# Designing a minibinder for cyclic pyranopterin monophosphate synthase

A leucine stands out from a helix of cyclic pyranopterin monophosphate synthase, offering a greasy foothold near the open edge of a β-sheet. A 63-residue minibinder is modelled against this site.

Target sequence: MYSHLDAQNRPAMVDVGDKPVTRRTAHAVATVALPAELGELLQDGEIATKKGPIFQTAILAGVMAAKRTSELVPLCHAIALEDCRLEIVPHADRGEIAVHCRVRAEAKTGVEMEALTGASVAALAVYDMAKAVSHGIVIKEIRLLEKTGGKSDFRAA

Starting binder: MAVSLSFSKEAFDDPEELKKILKIFKNTGYFPEFKEVIELFEEVIRTKDEEKYKKLKEAWKKI

Nothing here is measured: the structures and every effect on binding are a prediction model's educated guesses.

That leucine is the target's L60, on a helix that also presents Q56, I59, V63 and M64. The binder's strand pairs with the target's through backbone hydrogen bonds to C84, L86 and I88, while its second helix and the following loop cover the helical face. Each round alters the running best, initially the starting binder.

## The strand's tip and the helical face

What do A2S, just before the binder's strand, and T28V, in its second helix, do together? The modelled interface improves, and this becomes the running best. S2 adds a hydrogen bond to the target's E87 and touches V89. V28, with a methyl replacing threonine's hydroxyl, stays against the target's Q56 and T57 and reaches nonpolar L60, which the binder's F31 leaves. Either substitution could be responsible.

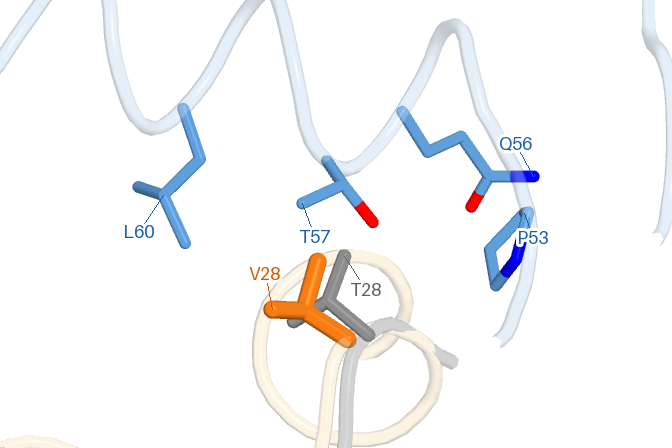
T28V beside target P53, Q56, T57 and L60, with the old side chain gray, the new one orange and target residues blue. Only one of the repeated predictions is pictured each time, with dashes for its possible hydrogen bonds; the description keeps to bonds found in a majority of the models.

How does the binder respond to S2K with W60E and I63Q near its C-terminus? It ranks far worse and is set aside. The model cannot place it reliably, so new contacts are unknown. Previously, the binder's W60 lay against the target's V63 and K67, and its I63 made a backbone hydrogen bond to the target's R68. Trading a broad ring for a charge may hurt, as may losing the serine.

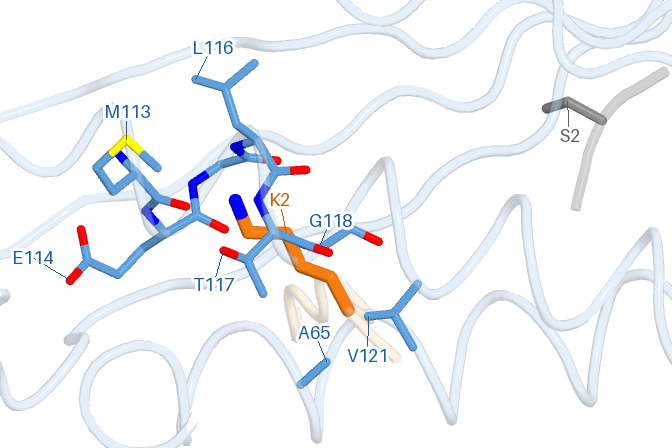
S2K, with the variant laid onto the earlier pose, among target residues including A65, M113, E114 and L116.

## Along the paired strands

What follows from S6N and F7M in the binder's strand? The design ranks better and takes over as the running best. S6 donated or accepted a hydrogen bond with the target's D83, whereas N6 bonds with R85. Flexible M7 preserves phenylalanine's contact with the target's V63 and the backbone bond to C84. Their contributions cannot be separated.

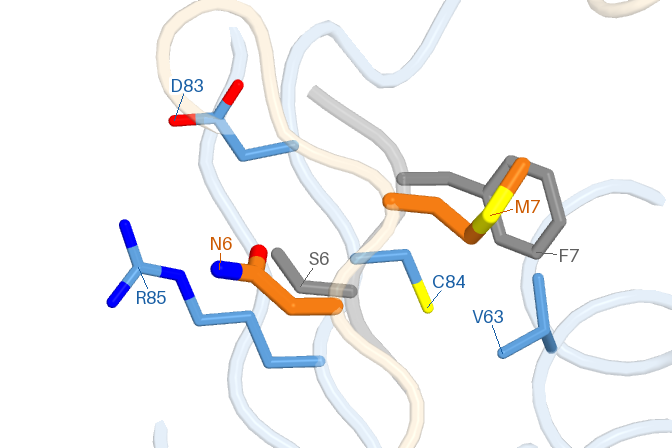
F7M and S6N with target V63, D83, C84 and R85.

And M1Q and S8T, flanking the strand, with K61Y in the last helix? The modelled interface improves, and all three are carried forward. T8's extra methyl may help it touch the target's R85 as well as D83. Q1 leaves the target's D44 and grazes G45 and P90, while Y61 brushes L81 and E82 besides K67. Yet the binder loses its N6 hydrogen bond to R85 and its E10 salt bridge to R104, so contacts explain the gain poorly.

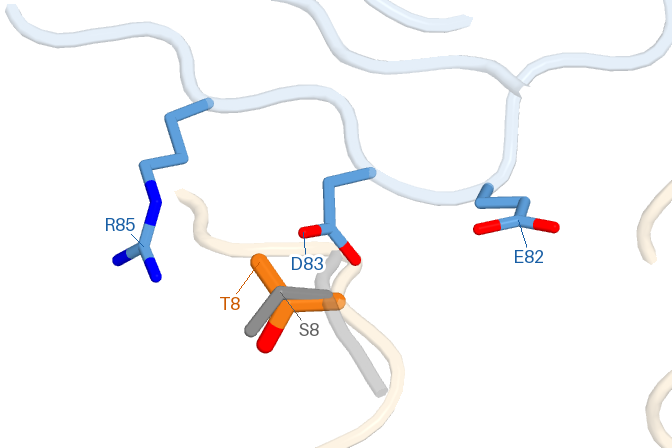
S8T with target E82, D83 and R85.

Where does L5I, mid-strand, lead when paired with K19E in the second helix? The design ranks far worse and is dropped. The binder's L5 spans the target's I59, L60 and V63; I5 holds only I59, though its backbone bond to L86 survives. Isoleucine branches closer to the backbone and may cover this patch less well. Position 19 has no lasting target contact either way.

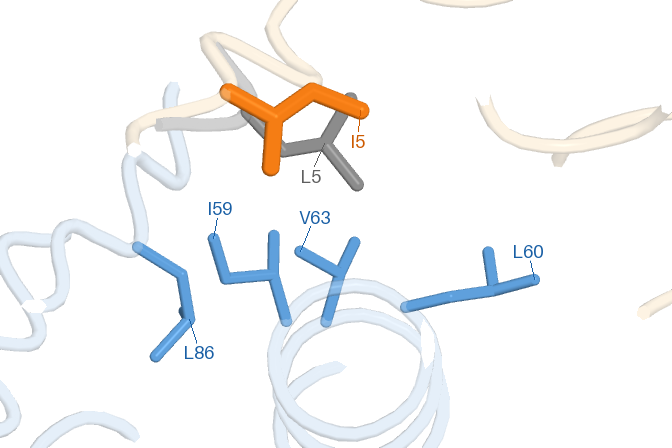
L5I with target I59, L60, V63 and L86.

## Around the target's D83 and Q56

What about K9E in the binder's first helix and I24L in its second? The modelled interface deteriorates, so the running best stands. L24 extends from the target's Q56 to I59 and L60, and E9 retains the backbone bond to D83. The contacts show no loss, but another acid beside the target's D83 could be unfavorable.

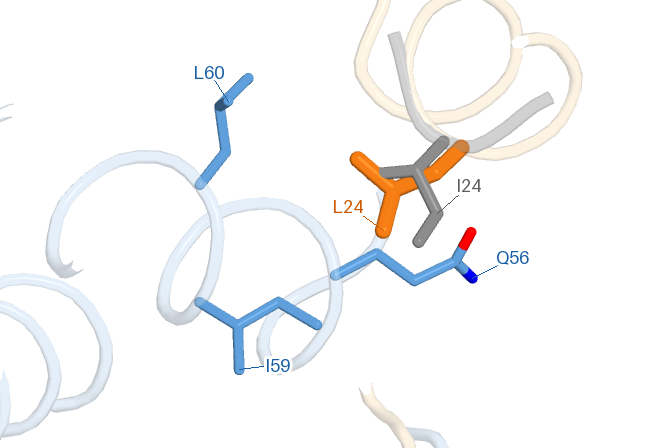
I24L with target Q56, I59 and L60.

How do N6H, E10Y and N27Q fare together? They rank far worse and are discarded. No dependable pose emerges. Beforehand, the binder's N6 rested on the target's R85, E10 sat near like-charged D83, and N27 hydrogen-bonded to Q56. Larger side chains might disturb this polar rim, but no culprit can be named.

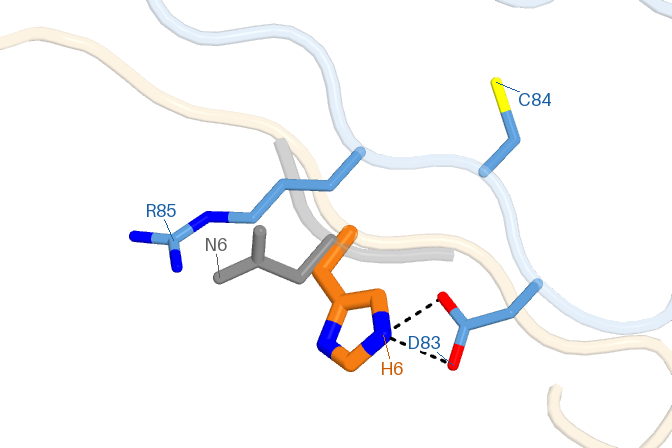
N6H with target D83, C84 and R85.

What happens when L5I accompanies F25L in the second helix? The modelled interface deteriorates sharply, and neither is kept. I5 again lets go of the target's L60 and V63. The smaller L25 still touches L60, but the binder's V28 loses Q56 and its T8 loses R85, suggesting a looser fit.

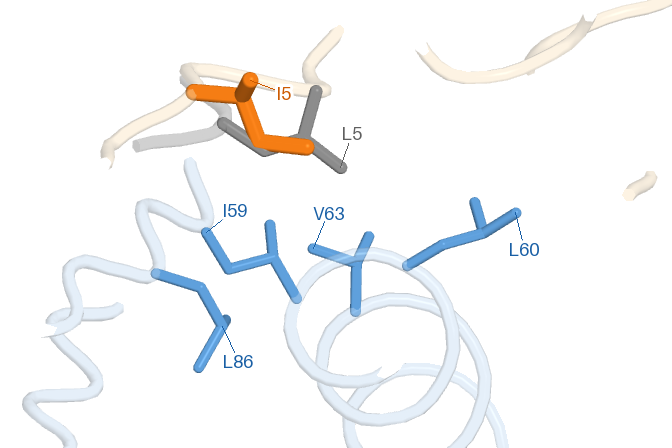
L5I with target I59, L60, V63 and L86.

And L5I with I24L? This pair ranks far worse, leaving the running best unchanged. The strand slips by two residues: I5 bonds to the backbone of the target's C84 instead of L86, and the binder's V3 takes over L86. I5 retains only V63 of the helical patch. L24 adds the target's L60, but the binder's S2 loses its bond to E87.

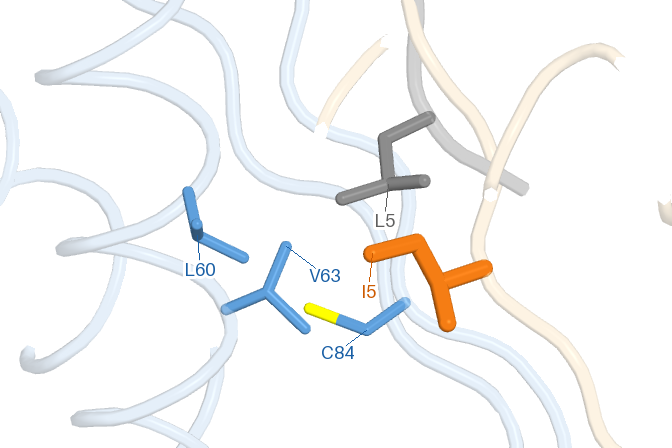
L5I with target L60, V63 and C84, the old binder laid onto the new pose.

What comes of S2F and K9H, at opposite ends of the strand? The modelled interface deteriorates greatly, and both are abandoned. F2 touches the target's E87 but has no hydroxyl to bond with it, and H9 parts from D83. The binder's V3 also loses the target's F55 and its backbone bond to I88, as though the pairing frays.

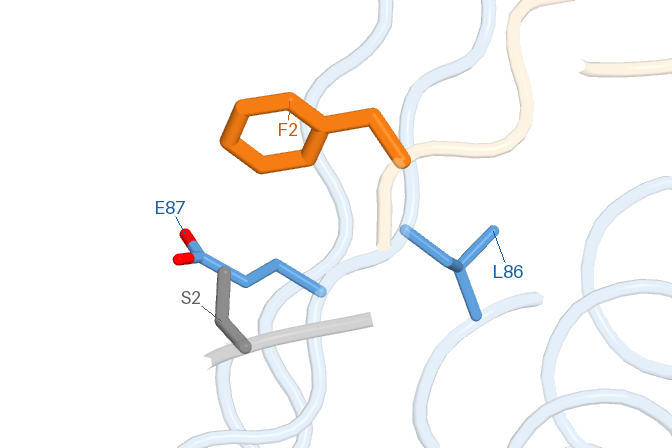
S2F with target L86 and E87, the old binder laid onto the new pose.

## The binder's helices and the middle of its strand

What is the effect of L18N and F41L, in the second and third helices? The design ranks better and becomes the running best. Neither position holds a persistent target contact, before or after. Elsewhere, the binder's F31 regains the target's L60, and its W60 touches C84 and hydrogen-bonds to the backbone of E82, while its I63 releases R68. The helices may settle differently, an indirect effect.

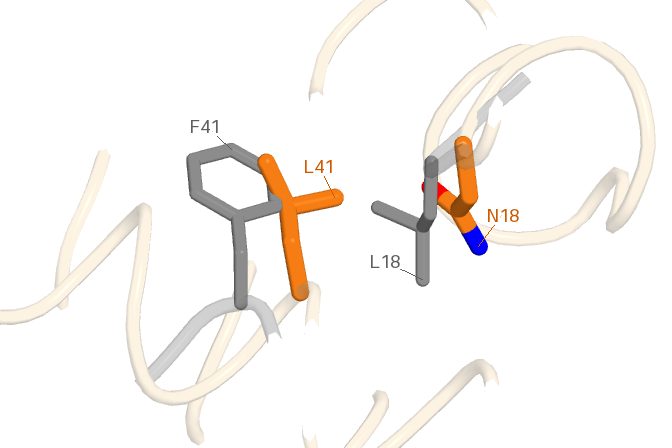
L18N and F41L, with no target residue close enough to be drawn.

How does L5I behave alongside K52V in the last helix? The variant ranks far worse and goes no further. I5 keeps the target's L60 and V63 but loses I59 and the backbone bond to L86. The binder's V3 swings from the target's F55 and Q56 to I59. Position 52 stays off the interface, so the visible disruption centers on the strand.

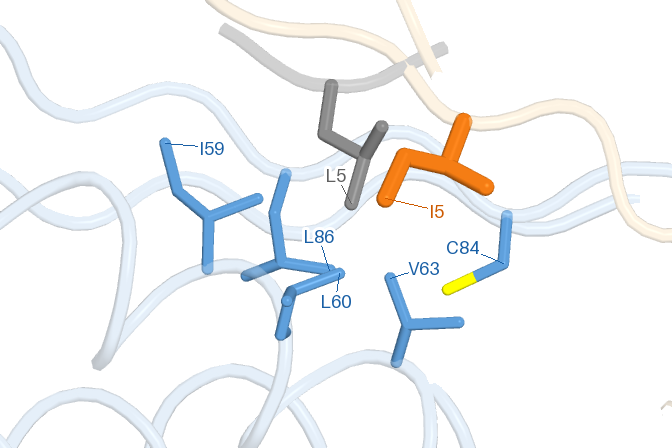
L5I with target I59, L60, V63, C84 and L86.

And alongside D13Y in the first helix? The modelled interface deteriorates steeply, and the running best remains. I5 holds only the target's I59 and loses its bond to L86, while the binder's N6 and T8 both leave R85. Like the aspartate, Y13 has no stable contact with the target. New bonds from the binder's C-terminus apparently do not compensate.

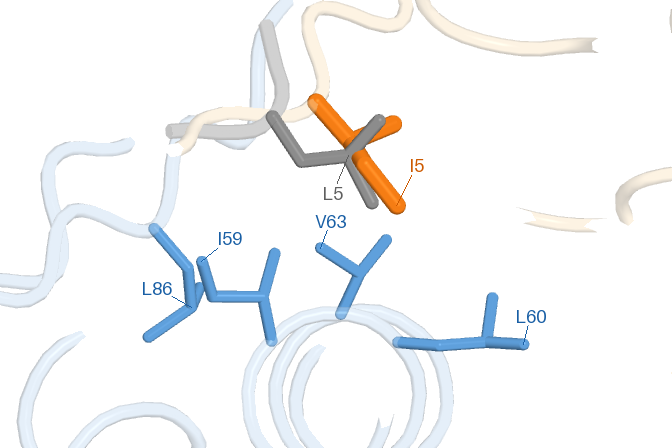
L5I with target I59, L60, V63 and L86.

What do L5I and I24L do now that N18 and L41 are present? The design ranks about level, and the running best is retained. I5 touches the target's I59 and L86 and keeps its backbone bond, while L24 reaches I59 and L60. L24 may cover some of what I5 vacates, but the same pair slipped earlier, so any compensation seems to depend on the rest of the binder.

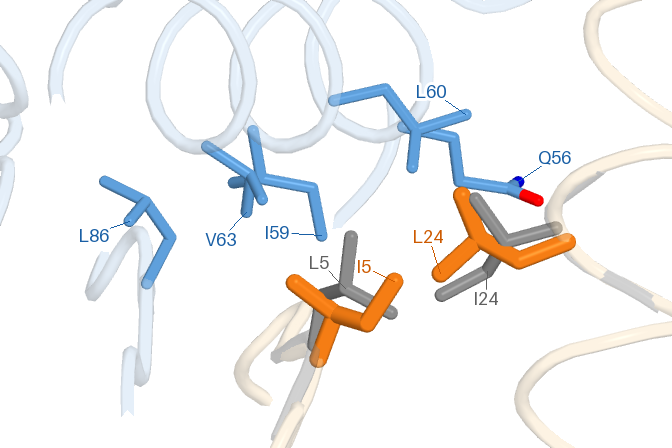
L5I and I24L with target Q56, I59, L60, V63 and L86.

## The aromatic loop and the strand beside it

How do F31N and F34Y, in the loop after the second helix, turn out? They rank far worse and are not adopted. F31 covered the target's L60 and M64, whereas small, polar N31 engages neither. Y34 keeps M64 and adds L60, but the binder's W60 loses the target's C84 and E82. Removing a ring from a greasy surface is a plausible cause.

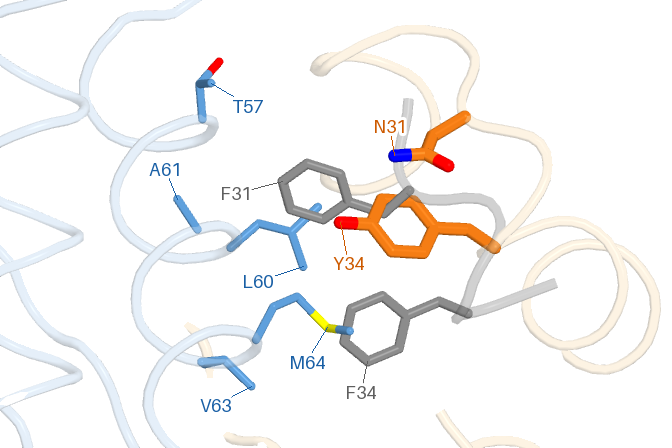
F34Y and F31N with target T57, L60, A61, V63 and M64.

What results from V3K in the strand and V28I in the second helix? The modelled interface deteriorates drastically, and both are rejected. The binder's placement becomes too uncertain to read contacts. Its V3 had nestled against the target's F55 and Q56, probably a poor place for a charge, though the bulkier I28 could also crowd Q56, T57 and L60.

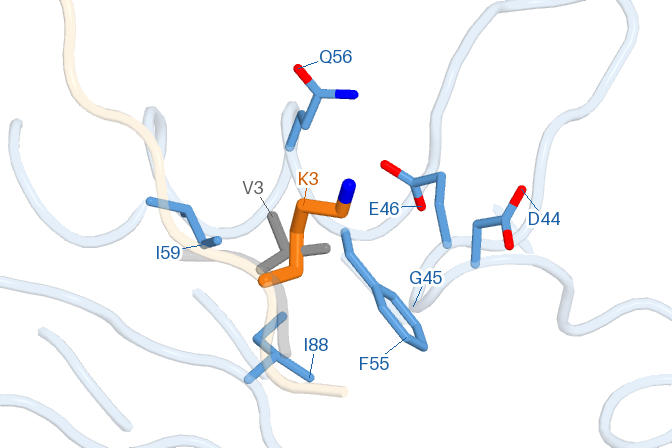
V3K among target residues including F55, Q56, I59 and I88.

What about combining L5I, K9R and F31Y? The design ranks far worse and does not replace the running best. I5 loses the target's L60 and V63, R9 gives up the backbone bond to D83, and Y31 leaves L60 and M64. Tyrosine's hydroxyl may suit that nonpolar surface poorly, but all three positions lose contacts.

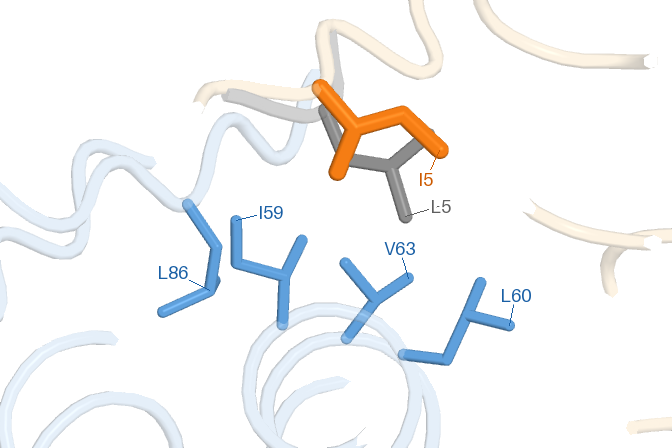
L5I with target I59, L60, V63 and L86.

## What the target wants

The overall best carries M1Q, A2S, S6N, F7M, S8T, L18N, T28V, F41L and K61Y. It ranks far better than the start, with a confidently predicted interface.

Final binder: QSVSLNMTKEAFDDPEENKKILKIFKNVGYFPEFKEVIELLEEVIRTKDEEKYKKLKEAWYKI

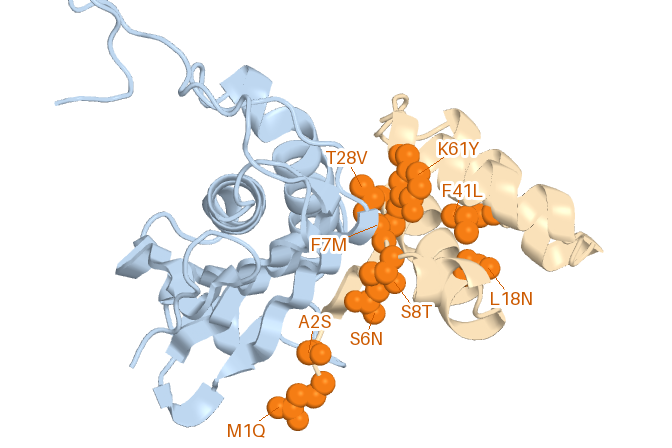
The whole final complex, with the target pale blue, the binder pale orange and side chains that differ from the start as orange spheres.

Substitutions always came in groups, so preferences at single positions are inferences. The predictions favor a strand held in register, with binder positions 3, 5 and 7 bonded to the backbone of the target's I88, L86 and C84. Their side chains should be nonpolar: valine against F55, leucine across I59, L60 and V63, and methionine against V63. On the other face, they favor modest polar residues: serine at 2 for the target's E87, and asparagine at 6 and threonine at 8 for R85 and D83.

Over the target's helix, they favor valine at binder position 28 and phenylalanines at 25, 31 and 34 to cover L60 and M64, with asparagine at 27 for Q56. The binder's W60 supplies a broad ring against the target's V63, K67 and C84.

The predictions argue against isoleucine at binder position 5, which at best breaks even. They also discourage, less conclusively, bulk at 2, charge at 3 or 60, polar groups at 31, and replacing K9.